The target is a YadA-like family protein from Burkholderia ubonensis.

Target sequence: MNVAPGMNPTDAVNMSQLSAVQSNMNQVARRAYSGIAGAAALTMIPEVDPGKTLSVGFGTAGYQGYQAVAIGFTARITNNLKIKGGVAINGAGGNTYGAGASYQW

Starting binder sequence: SEKERRMMALVAAIQRLDRQRSETVAQMRDVLEQMDEALENGESIEKLQRINDELERLVDRYFDLAGRQVRLFIELIKVAN

Every structure here is computed, and each verdict on binding comes from assessing a modelled interface, not from a measurement.

## Candidate 1

What does lysine in place of Glu4, early in the binder's first helix, do to the starting design?

Prediction: The candidate ranks about level with the starting design, which remains the reference, the best design so far. Both side chains only graze the target's Tyr103, so their charge probably matters little.

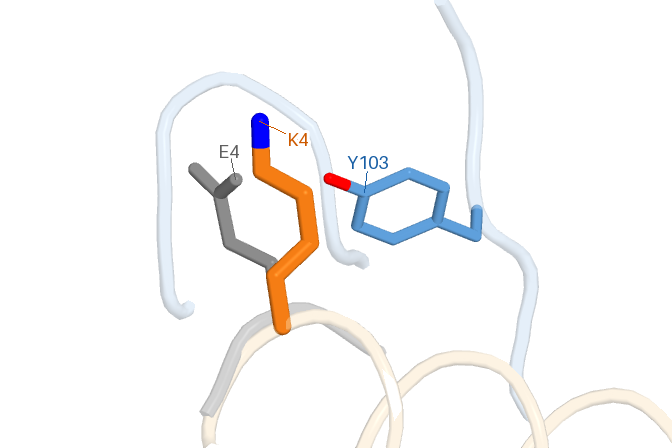
Lysine replaces Glu4 near Tyr103, with the old side chain gray, the new one orange and target residues blue. These views use one predicted model apiece and draw its polar contacts as dashes; some don't hold up in repeat predictions, and the text doesn't count them.

## Candidate 2

How does the binder fare with glutamate in place of Leu32, in the first helix?

Prediction: The modelled interaction gets much weaker. Leucine lies against Ala29, Ala32 and Tyr33 of the target's helix, while the glutamate version yields no reliable bound structure. Burying a charge against this nonpolar patch is probably too costly.

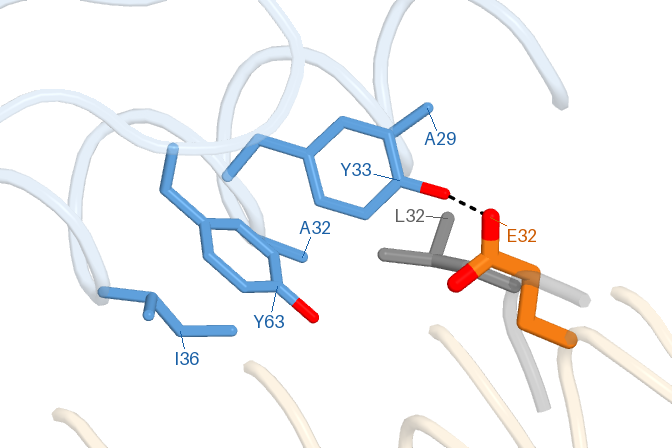
Glutamate replaces Leu32, shown with target Ala29, Ala32, Tyr33, Ile36 and Tyr63.

## Candidate 3

What follows from arginine in place of the binder's Glu4?

Prediction: The ranking is essentially unchanged. Arginine forms a hydrogen bond to the target's Tyr103, which glutamate only brushes. At the interface's edge, such a bond may offer little over bonding to water.

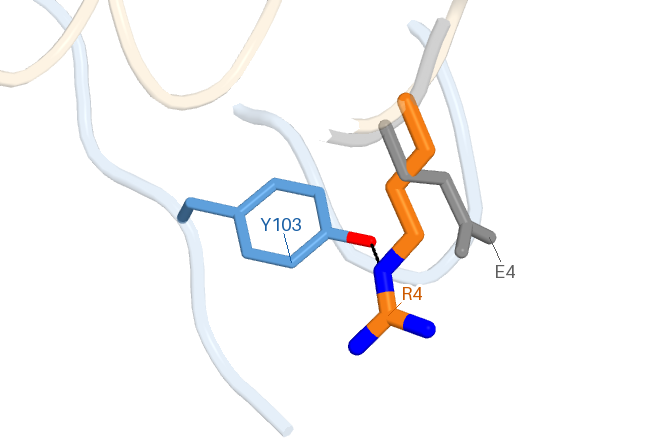
Arginine replaces Glu4 beside target Tyr103.

## Candidate 4

What happens with proline in place of the binder's Glu4?

Prediction: Modelled binding stays about the same. The faint touch on the target's Tyr103 gives way to no consistent contact. Helices often accept proline in their first turn, and this position seems to contribute little anyway.

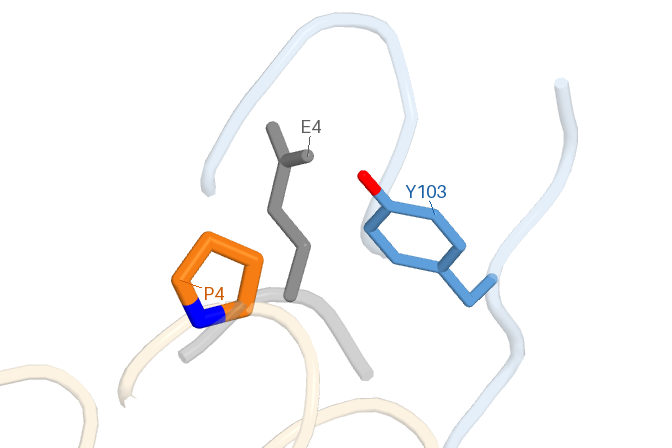
Proline replaces Glu4 near target Tyr103.

## Candidate 5

How does valine in place of Gln69, in the binder's second helix, compare with the reference?

Prediction: The two rank about equally. Glutamine rests on Ala99, in a target strand, and hydrogen-bonds to its backbone; valine keeps only the packing. The binder's Gln15 also loses its bond to the backbone of target Ala101, so neither bond appears essential.

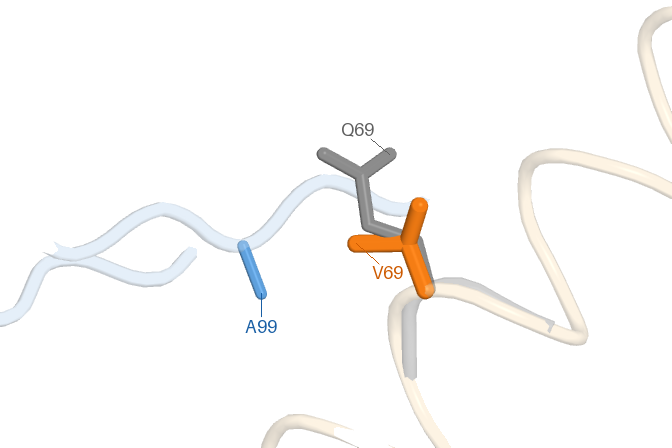
Valine replaces Gln69 next to target Ala99.

## Candidate 6

What is the effect of proline in place of Glu56, midway along the binder's second helix?

Prediction: This substitution is predicted to weaken binding sharply. Glutamate leans on the target's Val28, but with proline the complex cannot be modelled with confidence. Proline lacks a backbone amide hydrogen and, this deep in a helix, probably distorts the binding surface.

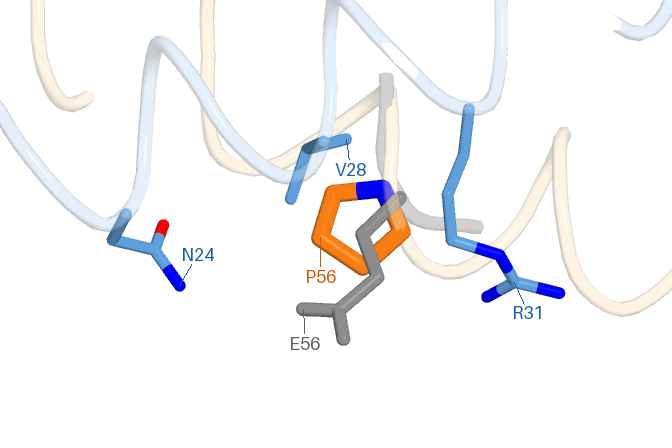
Proline replaces Glu56, shown with target Asn24, Val28 and Arg31.

## Candidate 7

Where does the binder rank with glutamate in place of Val59, in the second helix?

Prediction: It ranks far lower. Valine fits against the target's Arg31 and Ala32, whereas glutamate leaves the binder's placement uncertain. Pairing with the arginine might seem possible, but that residue already forms a salt bridge with the binder's Asp60, and position 59 apparently needs nonpolar packing.

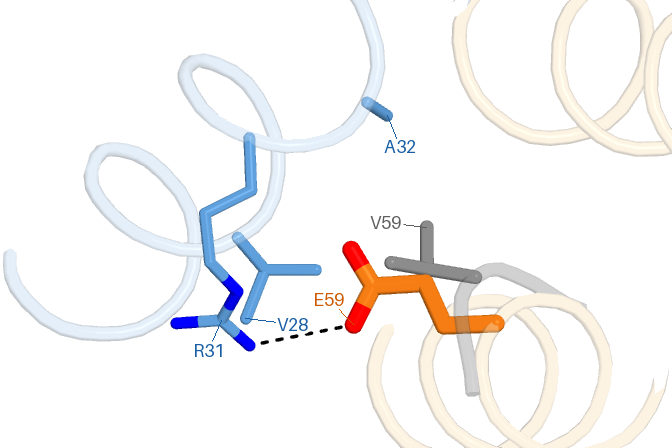
Glutamate replaces Val59, shown with target Val28, Arg31 and Ala32.

## Candidate 8

How does the model respond to tyrosine in place of Met35, in the binder's first helix?

Prediction: The interaction is about as strong as before. Both residues touch the target's Met25. The binder's Leu39 and Leu48 lose that methionine while Leu55 gains it, and its Asn52 trades a hydrogen bond to target Asn24 for packing. The ring seems to be accommodated by an even exchange of contacts.

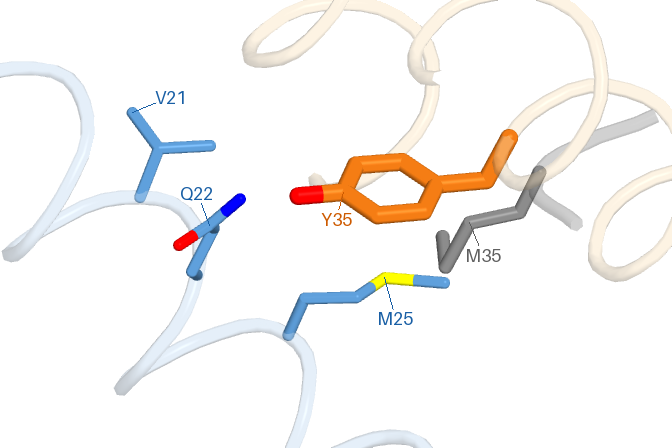
Tyrosine replaces Met35 near target Val21, Gln22 and Met25.

## Candidate 9

What comes of isoleucine in place of Arg29, in the binder's first helix?

Prediction: There is no clear shift in rank. Isoleucine retains arginine's contact with the target's Ile36 and also reaches Tyr63, while the binder's Tyr62 loses its hydrogen bond to target Gly35. Arginine's hydrocarbon stem may matter more here than its charge.

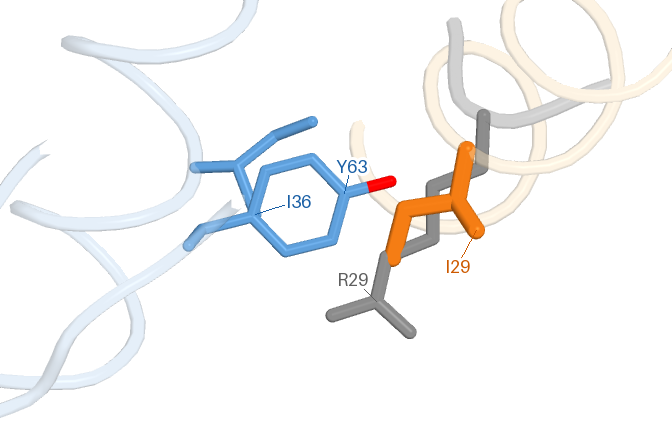
Isoleucine replaces Arg29 beside target Ile36 and Tyr63.

## Candidate 10

And what of aspartate in place of the binder's Arg29?

Prediction: The modelled interaction gets weaker. Arginine covers the target's Ile36, but with aspartate no dependable binding arrangement emerges. Short and negatively charged, it plausibly lacks the nonpolar surface that both arginine and isoleucine supply.

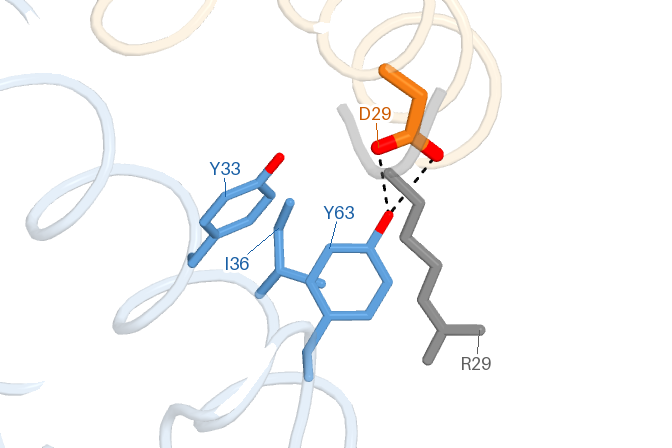
Aspartate replaces Arg29, shown with target Tyr33, Ile36 and Tyr63.

## Candidate 11

What does glutamate in place of Ile45, early in the binder's second helix, change?

Prediction: Expected binding hardly moves. Glutamate meets the target's Leu18 as isoleucine does, though the binder's Leu39 slips off target Met25. At this end of the interface the charge can probably stay in water, so the starting design is still the reference.

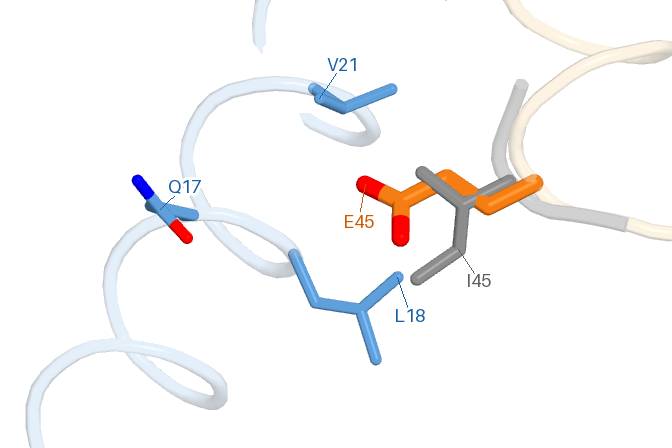
Glutamate replaces Ile45 near target Gln17, Leu18 and Val21.

## Candidate 12

How does phenylalanine in place of Tyr62, in the binder's second helix, affect the complex?

Prediction: It is predicted to strengthen binding greatly, and this candidate becomes the reference. Both rings sit against the target's Gly35, Ala39 and Thr96, where its helix meets a strand. Removing the hydroxyl ends a hydrogen bond to the Gly35 backbone, and the bond from binder Asn52 to target Asn24 disappears too. Perhaps burying the hydroxyl costs more than its bond repays, though the contacts alone do not explain so large a gain.

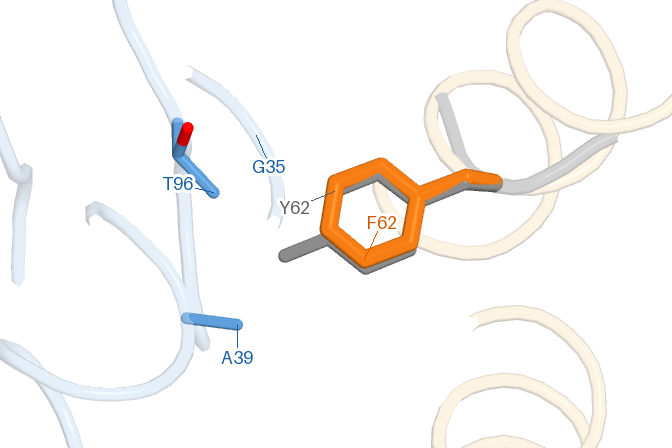
Phenylalanine replaces Tyr62 among target Gly35, Ala39 and Thr96.

## Candidate 13

With Phe62 carried forward, what does valine in place of Leu48, in the binder's second helix, do?

Prediction: The candidate ranks lower. Valine still touches the target's Met25, and binder Asn52 regains its bond to target Asn24, but the binder's Leu32 loses target Ala29. The shorter side chain may fill the space less well and loosen nearby packing.

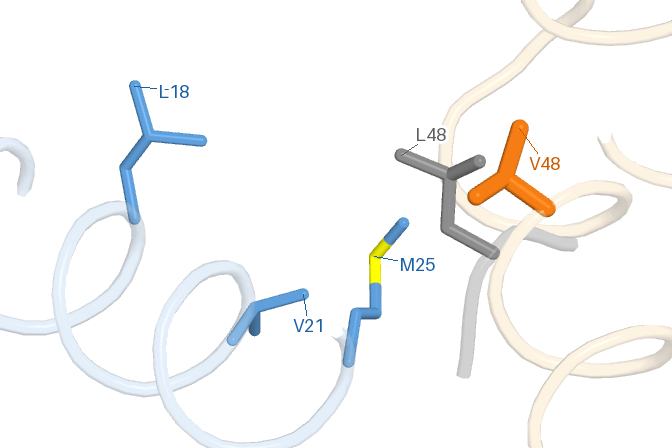
Valine replaces Leu48 near target Leu18, Val21 and Met25.

## Candidate 14

What results from isoleucine in place of Val11, in the binder's first helix?

Prediction: Binding is predicted to weaken. Valine lies across Ala101, Ser102 and Tyr103 of a target strand; isoleucine holds only Ala101 of these and reaches Leu81. The binder's Met8 and Leu76 also part from target Trp105 and Leu81, respectively. The extra carbon may crowd a close fit.

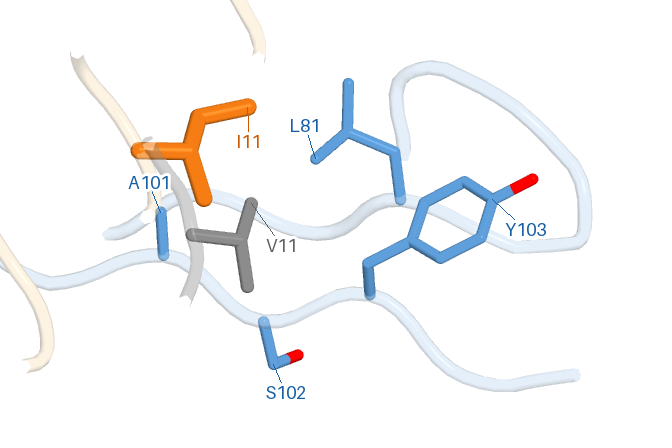
Isoleucine replaces Val11, shown with target Leu81, Ala101, Ser102 and Tyr103.

## Candidate 15

How does the binder rank with valine in place of Asn52, in the second helix?

Prediction: It falls below the reference. Asparagine touches the target's Met25, and valine keeps that contact while adding Asn24. The contacts do not explain the decline, though a branched, nonpolar side chain may sit poorly beside that target amide.

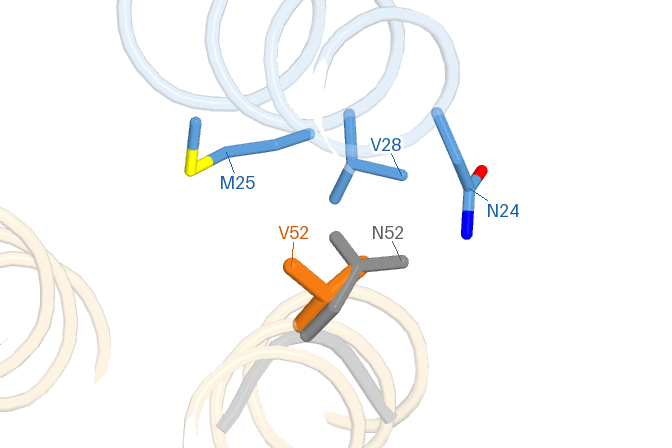
Valine replaces Asn52 near target Asn24, Met25 and Val28.

## Candidate 16

What is the outcome with leucine in place of Phe73, late in the binder's second helix?

Prediction: The modelled interaction gets stronger, making this the new reference. The binder's phenylalanine contacts the target's own Phe73, along with Ile83, Lys84 and Ala99. Leucine keeps just Ile83 and Ala99, and far away the binder's Ile45 picks up target Gln17. A smaller side chain may let the helix settle better against the strands.

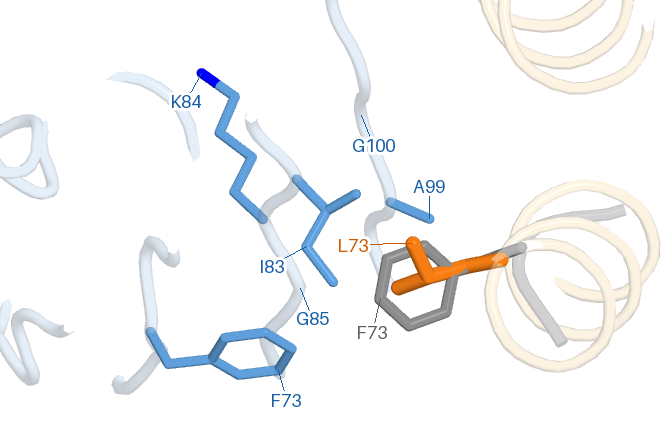
Leucine replaces binder Phe73, shown with target Phe73, Ile83, Lys84, Gly85, Ala99 and Gly100.

## Candidate 17

In the binder carrying Phe62 and Leu73, what does phenylalanine in place of Leu55, in the second helix, do?

Prediction: The ranking drops steeply. Leucine nestles against the target's Val28 and Ala32; the ring keeps Val28 but leaves Ala32 for Met25 and Ala29. In the binder's second helix, Val59, Phe62 and Phe63 gain contacts, while in the first, Met28 loses target Ala32 and Ile36, and Arg29 loses target Tyr63. The added bulk probably levers the first helix away.

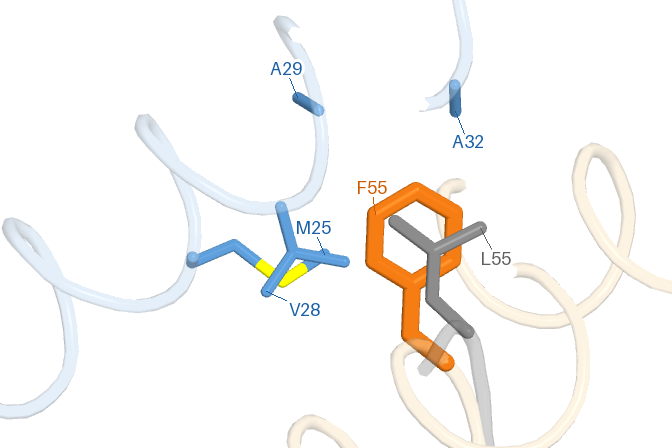
Phenylalanine replaces Leu55 among target Met25, Val28, Ala29 and Ala32.

## Candidate 18

How does valine in place of the binder's Asn52 fare when Leu73 is present?

Prediction: It is again predicted to weaken binding. Valine adds the target's Asn24 to the existing Met25 contact, while binder Ile14 gains target Ala101 and binder Gln49 loses target Val21. The cause remains unclear, but the repeated result suggests that valine itself suits this position poorly.

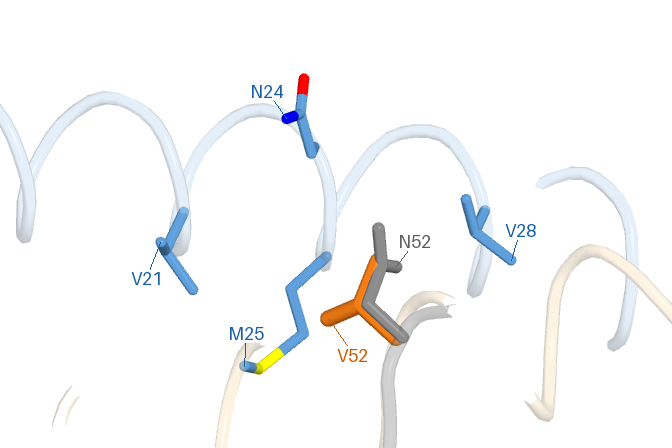
Valine replaces Asn52, shown with target Val21, Asn24, Met25 and Val28.

## The resulting design

The best design overall is candidate 16, with phenylalanine in place of Tyr62 and leucine in place of Phe73. It ranks far above the starting binder, and its interface is modelled with confidence.

Final binder sequence: SEKERRMMALVAAIQRLDRQRSETVAQMRDVLEQMDEALENGESIEKLQRINDELERLVDRFFDLAGRQVRLLIELIKVAN

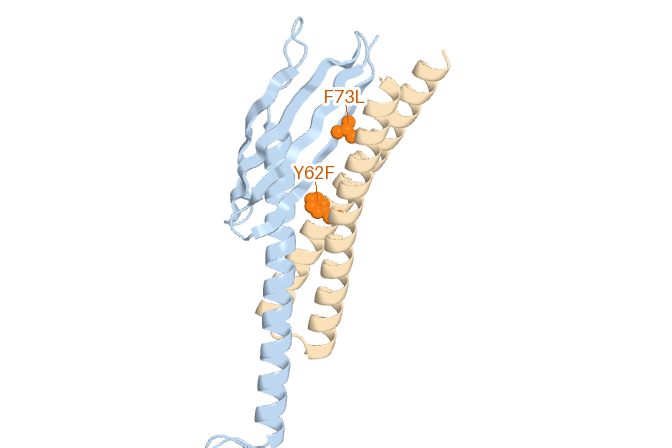
The whole final complex shows the target in pale blue, the binder in pale orange and the changed side chains as orange spheres.

## What this target wants

The predictions favor closely fitted nonpolar side chains along the target's helix. The binder's Leu32, Leu48, Leu55 and Val59 carry this surface, covering the target from Met25 to Tyr33. Size matters as well as chemistry: leucine is preferred to valine at 48 and to phenylalanine at 55. Binder position 29 accepts arginine or isoleucine, and asparagine outranks valine at 52.

Where the target's helix meets a strand, the models favor a ring without a hydroxyl at binder position 62, the source of the largest predicted gain. Against the strands they prefer modest bulk, with Val11 and Leu73. The binder's Gln15, Arg21 and Gln69 bond to the target's backbone, and its Asp60 pairs with target Arg31, but none of these bonds is shown to be required.

The predictions argue against glutamate at binder positions 32 and 59, aspartate at 29 and proline at 56, while positions 4, 35, 45 and 69 tolerate the substitutions tried. Across these models, fit is a better guide than added contacts or hydrogen bonds.